# Fifteen rounds of mutation on a minibinder for a TetR-type protein

The target is an HTH tetR-type domain-containing protein from Lactobacillales; the sequence shown may be only one domain of it.

Target sequence: MKNKGNAKSQYSKQQILNALLVIMDNKPIYKITIKEICDYALISRKTFYRNFDTKIDVLSIEVDKIVKEYLNRLSVMDDLIVSNIALIIFNLVNENVYFFKKLVDNNMLYLVTDKLLKEIITVYRVRKKYLFDEFGEKSIENTLVFSFGGFTNYIERWVKNDNRITPQQIKKEFIDVSKIISVSI

Starting binder, 66 residues: SDEEFDEALDQFKKAVEKDMPDASPELKKIFDRLIKLFEEKGPKNIEDLYFAMFLFNAAYEEEQSQ

Folding the sequences together gives this model.
Amino acid sequence: MKNKGNAKSQYSKQQILNALLVIMDNKPIYKITIKEICDYALISRKTFYRNFDTKIDVLSIEVDKIVKEYLNRLSVMDDLIVSNIALIIFNLVNENVYFFKKLVDNNMLYLVTDKLLKEIITVYRVRKKYLFDEFGEKSIENTLVFSFGGFTNYIERWVKNDNRITPQQIKKEFIDVSKIISVSI
Amino acid sequence: SDEEFDEALDQFKKAVEKDMPDASPELKKIFDRLIKLFEEKGPKNIEDLYFAMFLFNAAYEEEQSQ
Repeated sequence: MKNKGNAKSQYSKQQILNALLVIMDNKPIYKITIKEICDYALISRKTFYRNFDTKIDVLSIEVDKIVKEYLNRLSVMDDLIVSNIALIIFNLVNENVYFFKKLVDNNMLYLVTDKLLKEIITVYRVRKKYLFDEFGEKSIENTLVFSFGGFTNYIERWVKNDNRITPQQIKKEFIDVSKIISVSI
Repeated sequence: SDEEFDEALDQFKKAVEKDMPDASPELKKIFDRLIKLFEEKGPKNIEDLYFAMFLFNAAYEEEQSQ
């Protein structure tokens, strides 16, 4: 992400992000032009390209805020277990539901979930070292990748559902899923 | 709950003894260390047990495929 001039750059980036999010209420991102974003934000194309390479890069502002908060909540979590991770993730999705709906509708949920996965692998390496010692790095990483496929599908279903269950109910479902998977293999 | 954890741990031990008698000496040592860890671990967290069971079962299946 380009960063030119601290205060002016951050103000311009936020104006560009707000414009993009508003336009996304009405059409998919692939139909949105840089011109449209600039016209809505009352900026030049030169100002846009000073801050971003692409319109998708604009979304990184909001993605990075969500990932930072995810790490903050992980850092104070006592038990690093899948159900607590699910609870953190779904609380964050619930707090940002309109943004996540825009990502899901545009097949861009990976912008968030890929970063969450990379971060949790790093956290597991430190806090669950005994698993790495017994089973090796590749096995643990593959298992976390598999689990995040599940989180992605759950987020997509949950965001699209008018009668969304609570994050606490999702946590309980992940405990049940973990049990079933552990016994079936 | 502690009762659920203890039951699940007992079931894991029984399943390995019954279904995996041909596990390698190395895998049997891993099993013994895992059981000792879970029996001595303070807070009994059933999801840690499930995760370890999944990994152990996968390691056993990998041995069988070779």

Every structure and every binding outcome described here comes from a structure prediction model, and none has been measured in an assay.

## 1. F51→E

For the F51→E variant, the interface with the target was predicted to bind better, and E51 joined the baseline. Position 51 is on the binder's helix 3. The phenylalanine had rested against Y124, L131 and T143 of the target. The glutamate gave up T143 but kept the other two, and added a hydrogen bond to Y124 and a salt bridge with K128. The likely reason is charge: an acid beside a lysine offers an attraction that a phenyl ring cannot.

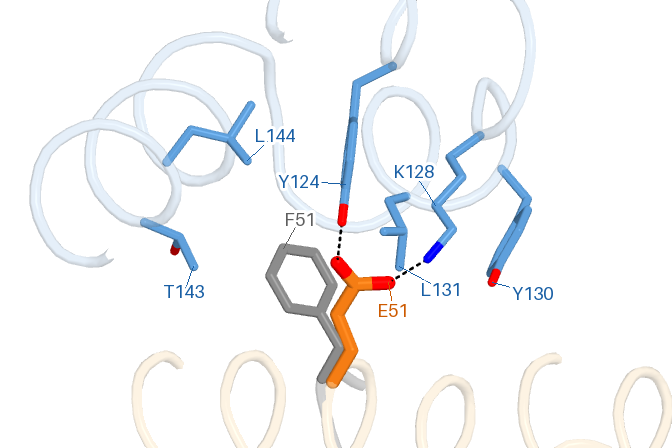
Close-up of F51→E, old side chain gray and new one orange, with target residues Y124, K128, Y130, L131, T143 and L144 in blue. In every panel, a dashed line is a polar contact in that particular model; only those that persist from model to model count as bonds in the text.

## 2. N45→H/N57→K

Predicted binding with N45→H/N57→K worsened, so the baseline stayed as it was. N45, in the loop before helix 3, had hydrogen-bonded to the target's D79 and sat against I81; H45 held neither contact. On helix 3, N57 had used its side chain to hydrogen-bond to the backbone of S182 while touching I185, and K57 kept only I185. The model also showed gains, a salt bridge from the binder's E4 to K179 and a hydrogen bond from the backbone of Y50 to S182, but E47 lost its packing against S83. The lost loop contacts may have mattered most, though the two mutations were not separated.

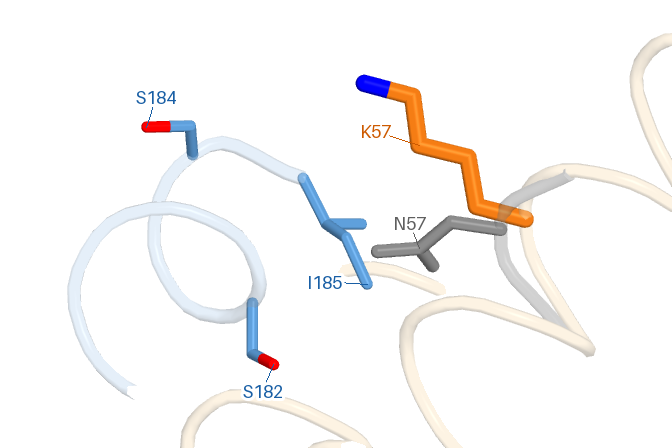
Close-up of N57→K, with target residues S182, S184 and I185.

## 3. L37→R/N57→K/A58→F

With L37→R/N57→K/A58→F in place, predicted binding rose, and all three mutations were carried forward. R37, on helix 2, lay against the target's Y130 just as the leucine had. K57 this time kept both the hydrogen bond to the backbone of S182 and the contact with I185. A58 had only grazed I185, and F58 made no lasting contact at all. The backbone of Y50 gained a hydrogen bond to S182, but the same gain had appeared in round 2 without rescuing that variant. The contacts therefore do not say which of the three mutations helped.

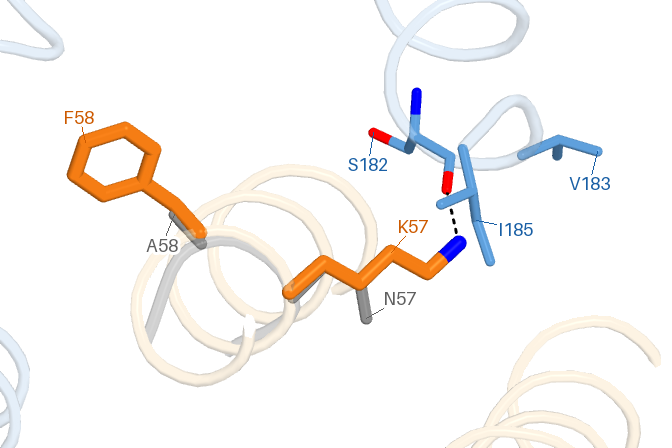
Close-up of N57→K and A58→F, with target residues S182, V183 and I185.

## 4. D10→E/S65→A

The next pair was D10→E/S65→A. Predicted affinity for the target was maintained, roughly level with the baseline, and neither mutation was kept. Position 10 is on helix 1 and position 65 near the end of helix 3, and neither residue touched the target before or after the change. D10→E also preserves the negative charge. With no contact at stake, a level result is unsurprising.

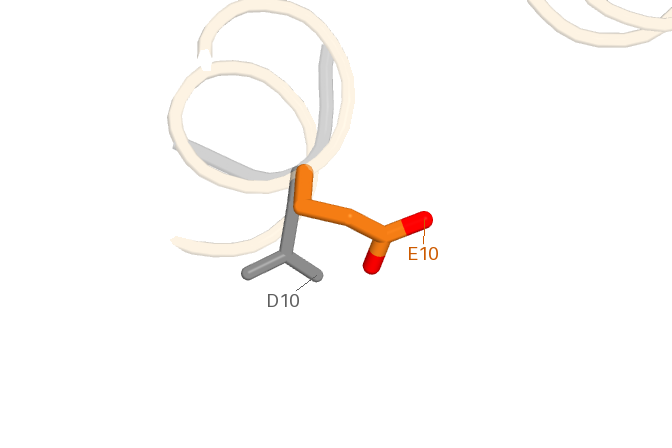
Close-up of D10→E, where no target residue is close enough to be drawn.

## 5. R37→K/A52→S

Relative to the baseline, R37→K/A52→S was predicted to weaken the association with the target, and it was set aside. K37 still lay against Y130, as R37 had. On helix 3, A52 had only grazed F135, while S52 made similarly light contact with Y130, L131 and F135. Nothing was visibly lost, so the contacts do not account for the drop. One possibility is that a polar serine is less at home than alanine beside L131 and F135, but the change at position 37 could equally be responsible.

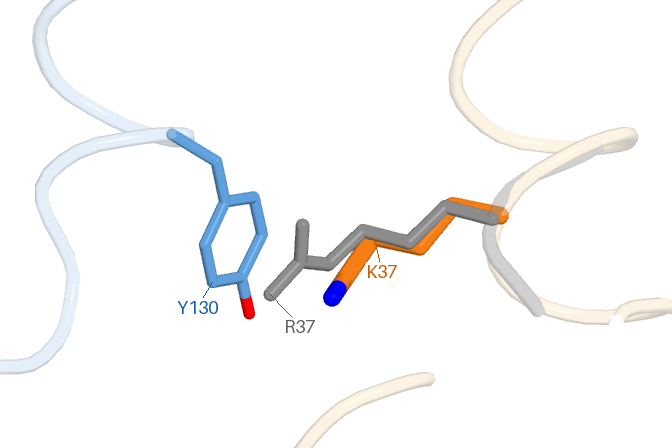
Close-up of R37→K, with target residue Y130.

## 6. R37→A/E47→A

For the R37→A/E47→A variant, the interface with the target was predicted to bind much worse, and the baseline was unchanged. The model could not place this variant reliably on the target, so there are no new contacts to compare. What was at stake is clear enough. R37 had lain against Y130. E47, at the start of helix 3, had touched I81 and hydrogen-bonded to S83 through both that residue's side chain and its backbone. Alanine is too small and nonpolar to replace those interactions, though this pair cannot say which loss counted more.

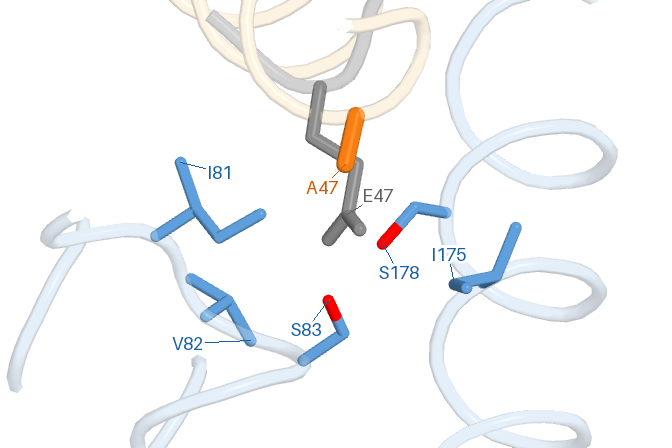
Close-up of E47→A, with target residues I81, V82, S83, I175 and S178.

## 7. Y50→L/A52→R

Predicted binding with Y50→L/A52→R worsened sharply, and the baseline stood. Both positions are on helix 3, and again the model gave no dependable placement. Y50 had packed against S178, K179 and S182, and its backbone had hydrogen-bonded to S182. Leucine has neither the aromatic ring nor the hydroxyl of tyrosine. A52 had only skimmed F135, and arginine puts a long, charged side chain at that spot. Either change could plausibly do harm, and they were not tested apart.

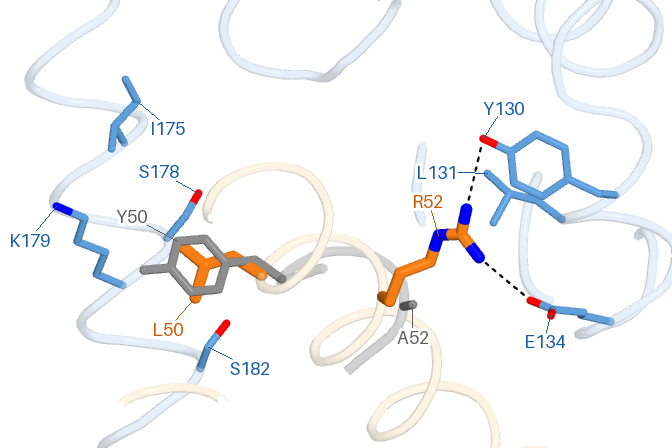
Close-up of Y50→L and A52→R, with target residues Y130, L131, E134, I175, S178, K179 and S182.

## 8. L55→W

With L55→W in place, predicted binding fell a long way, so L55 remained in the baseline. This residue, on helix 3, had nestled among L131, F135, S139 and I140. W55 kept the last three and reached T143, but lost L131. Contacts elsewhere went too: L34 came away from F135, and Y50 lost both S178 and its backbone hydrogen bond to S182. As this was a single mutation, the drop belongs to it. The probable cause is size, with the bulkier tryptophan disturbing its surroundings.

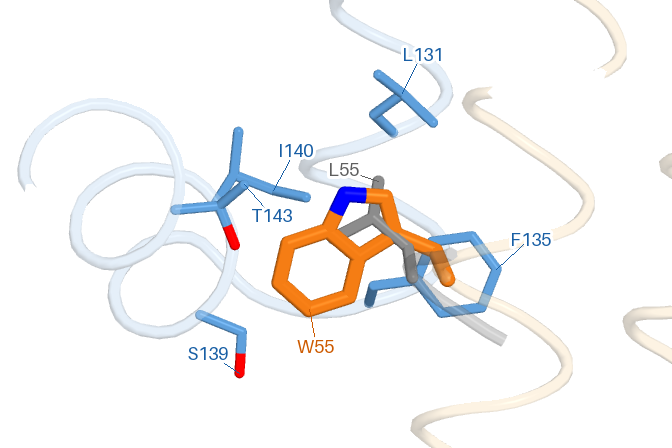
Close-up of L55→W, with target residues L131, F135, S139, I140 and T143.

## 9. E51→Q/L55→Q

The next pair was E51→Q/L55→Q. Predicted affinity for the target worsened greatly, and the baseline did not change. The model found no trustworthy placement for the variant. E51 had paired with K128 and hydrogen-bonded to Y124; glutamine is neutral, so it cannot form that salt bridge. L55 had filled a mostly nonpolar site between L131, F135 and I140, where glutamine is a polar substitute. Both changes look unfavorable on those grounds, but the round does not divide the blame.

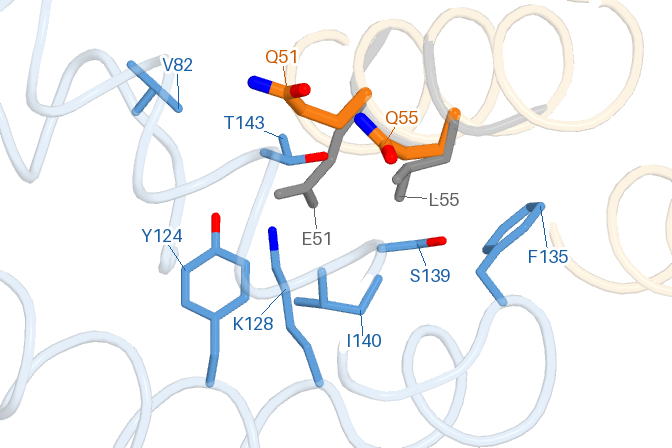
Close-up of E51→Q and L55→Q, laid onto the earlier design's pose, with target residues V82, Y124, K128, F135, S139, I140 and T143.

## 10. E47→R

Relative to the baseline, E47→R was predicted to weaken the association with the target severely, and E47 was retained. The glutamate had made its two hydrogen bonds to S83 and touched I81. With arginine there, the model no longer settled on a reliable placement. This was a single mutation, so the result is direct evidence against arginine at this position. The reversal from negative to positive charge, along with the greater length, is the likeliest reason.

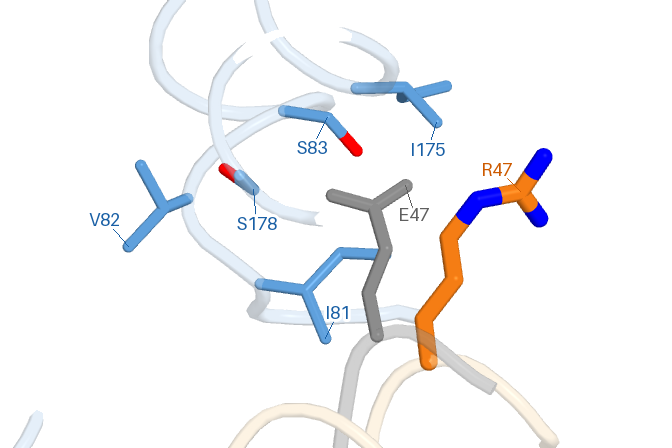
Close-up of E47→R, with target residues I81, V82, S83, I175 and S178.

## 11. A15→S/L49→I

For the A15→S/L49→I variant, the interface with the target was predicted to bind better, and both mutations entered the baseline. Position 15 is on helix 1 and position 49 on helix 3. Neither residue made lasting contact with the target, before or after. The contacts therefore do not explain the gain. It may come from within the binder itself, but nothing here shows that.

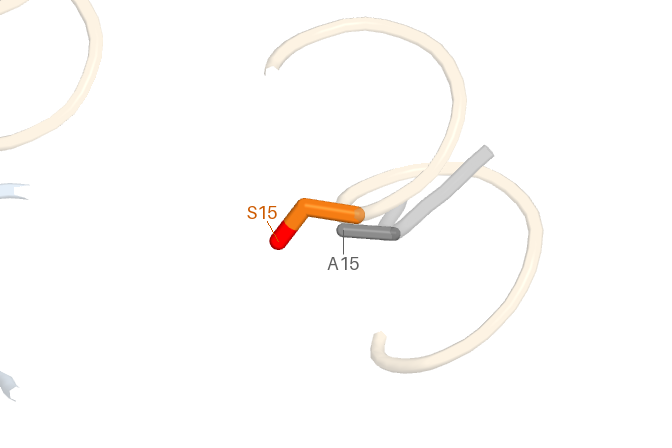
Close-up of A15→S, where no target residue is close enough to be drawn.

## 12. I46→P/A52→V

Predicted binding with I46→P/A52→V improved, and both mutations were carried forward. Position 46, at the start of helix 3, stayed clear of the target with either residue. V52 made light contact with Y130, L131 and F135, where A52 had reached only F135. R33 lost its packing against E134. The extra nonpolar surface of valine may suit this patch, but P46 could also have contributed.

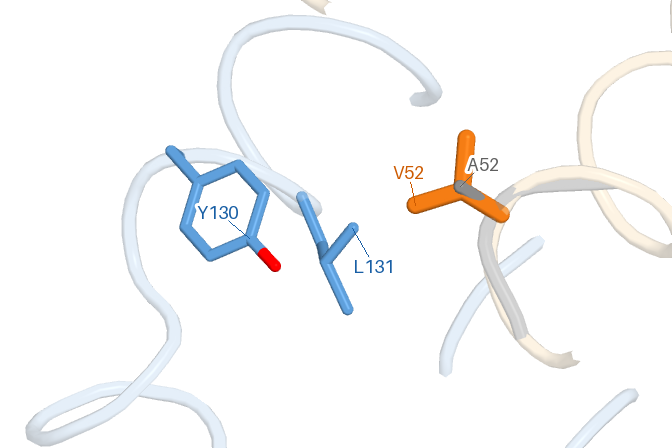
Close-up of A52→V, with target residues Y130 and L131.

## 13. P46→V/L55→F

With P46→V/L55→F in place, predicted binding fell steeply, and the baseline was kept. V46, like P46, made no lasting contact with the target. F55 stayed against L131, F135 and I140 and gained T143, but lost S139, while E51 lost its packing against L131. Phenylalanine is nonpolar, so polarity is not the problem; its larger ring may fit less well than leucine, as tryptophan did. The change at position 46 leaves some doubt.

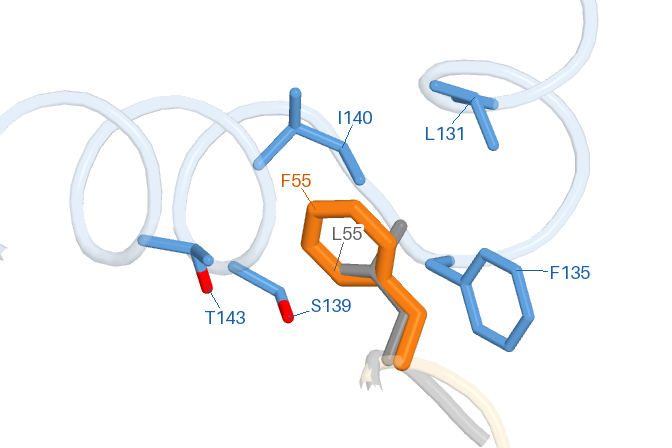
Close-up of L55→F, with target residues L131, F135, S139, I140 and T143.

## 14. E47→L

The next mutation was E47→L, on its own. Predicted affinity for the target worsened, and E47 stayed. Leucine kept the contact with I81 and added one with I175, but lost both hydrogen bonds to S83. Its side chain has no polar group with which to make them, and the extra nonpolar contact apparently did not compensate.

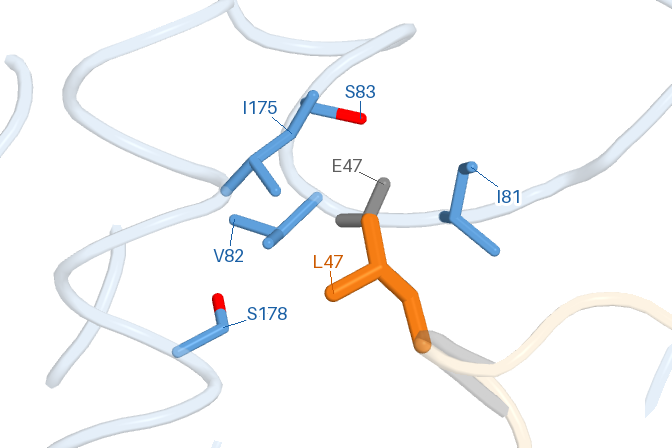
Close-up of E47→L, with target residues I81, V82, S83, I175 and S178.

## 15. E47→Q/L55→Y

Relative to the baseline, E47→Q/L55→Y was predicted to weaken the association with the target, and neither mutation was kept. Q47 held both hydrogen bonds to S83 and the contact with I81, and added I175. Y55 touched L131, F135, I140 and T143 but lost S139, and M53 came away from S182. Since Q47 kept its contacts, the larger, more polar Y55 is the likelier culprit, though loss of the charge at position 47 cannot be excluded.

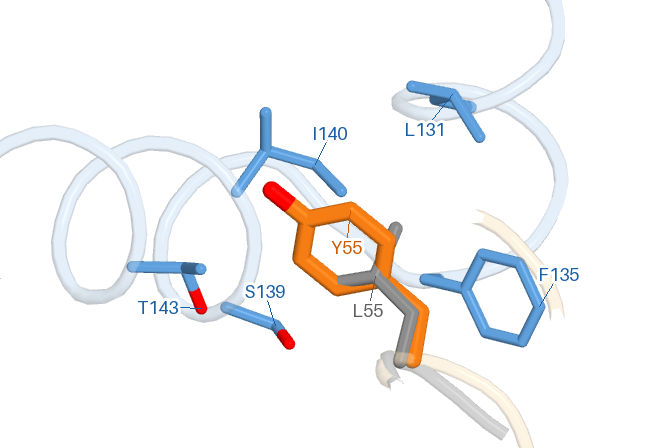
Close-up of L55→Y, with target residues L131, F135, S139, I140 and T143.

## The final design

The best design was the one from round 12, predicted to bind far better than the starting binder. It carries A15→S, L37→R, I46→P, L49→I, F51→E, A52→V, N57→K and A58→F.

Final binder: SDEEFDEALDQFKKSVEKDMPDASPELKKIFDRLIKRFEEKGPKNPEDIYEVMFLFKFAYEEEQSQ

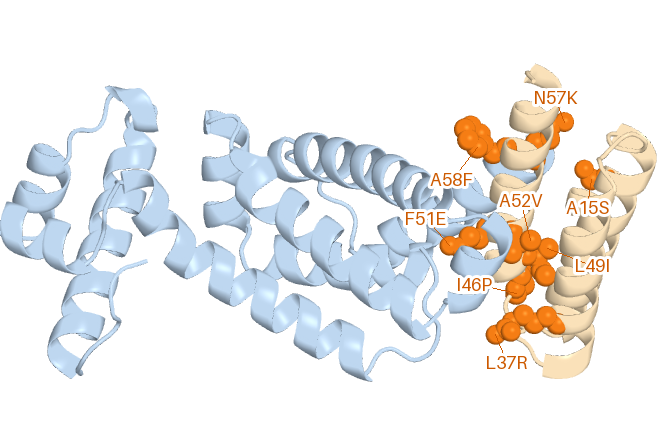
The whole final complex, target pale blue and binder pale orange, with the side chains that differ from the start as orange spheres.

## What this target wants from a binder

The predictions favor a binder whose helix 3 carries most of the interface, with helix 2 in support. Position 51 favors an acid that can pair with the target's K128 and hydrogen-bond to Y124; F51→E, tested alone, is the clearest gain. Position 47 favors glutamate, bonded to S83. Arginine and leucine each failed there alone, while alanine and glutamine failed only in company.

Position 55 favors leucine, set among L131, F135, S139 and I140. Tryptophan failed alone, and phenylalanine, tyrosine and glutamine failed in pairs, so both bulk and polarity look unwelcome. Position 52, close by, seems to prefer something small and nonpolar: valine came in with a gain, serine and arginine with losses, always alongside another mutation.

The evidence is thinner elsewhere. Arginine at 37, against Y130, arrived in a successful trio, and its replacements by lysine and alanine came in losing pairs. Y50 and N45 are best left alone, though each was tested only in a pair. Lysine at 57 appeared in both a losing and a winning set. D48, which pairs with K128, and R33, which pairs with E134, were never mutated, but their charges match their partners. So do the nonpolar contacts of I30 and L34 with F135, and of F54 with T143, I181 and I185, suit their surroundings.

Finally, residues away from the target are not always neutral: A15→S/L49→I was predicted to help without touching it, for reasons the contacts do not reveal.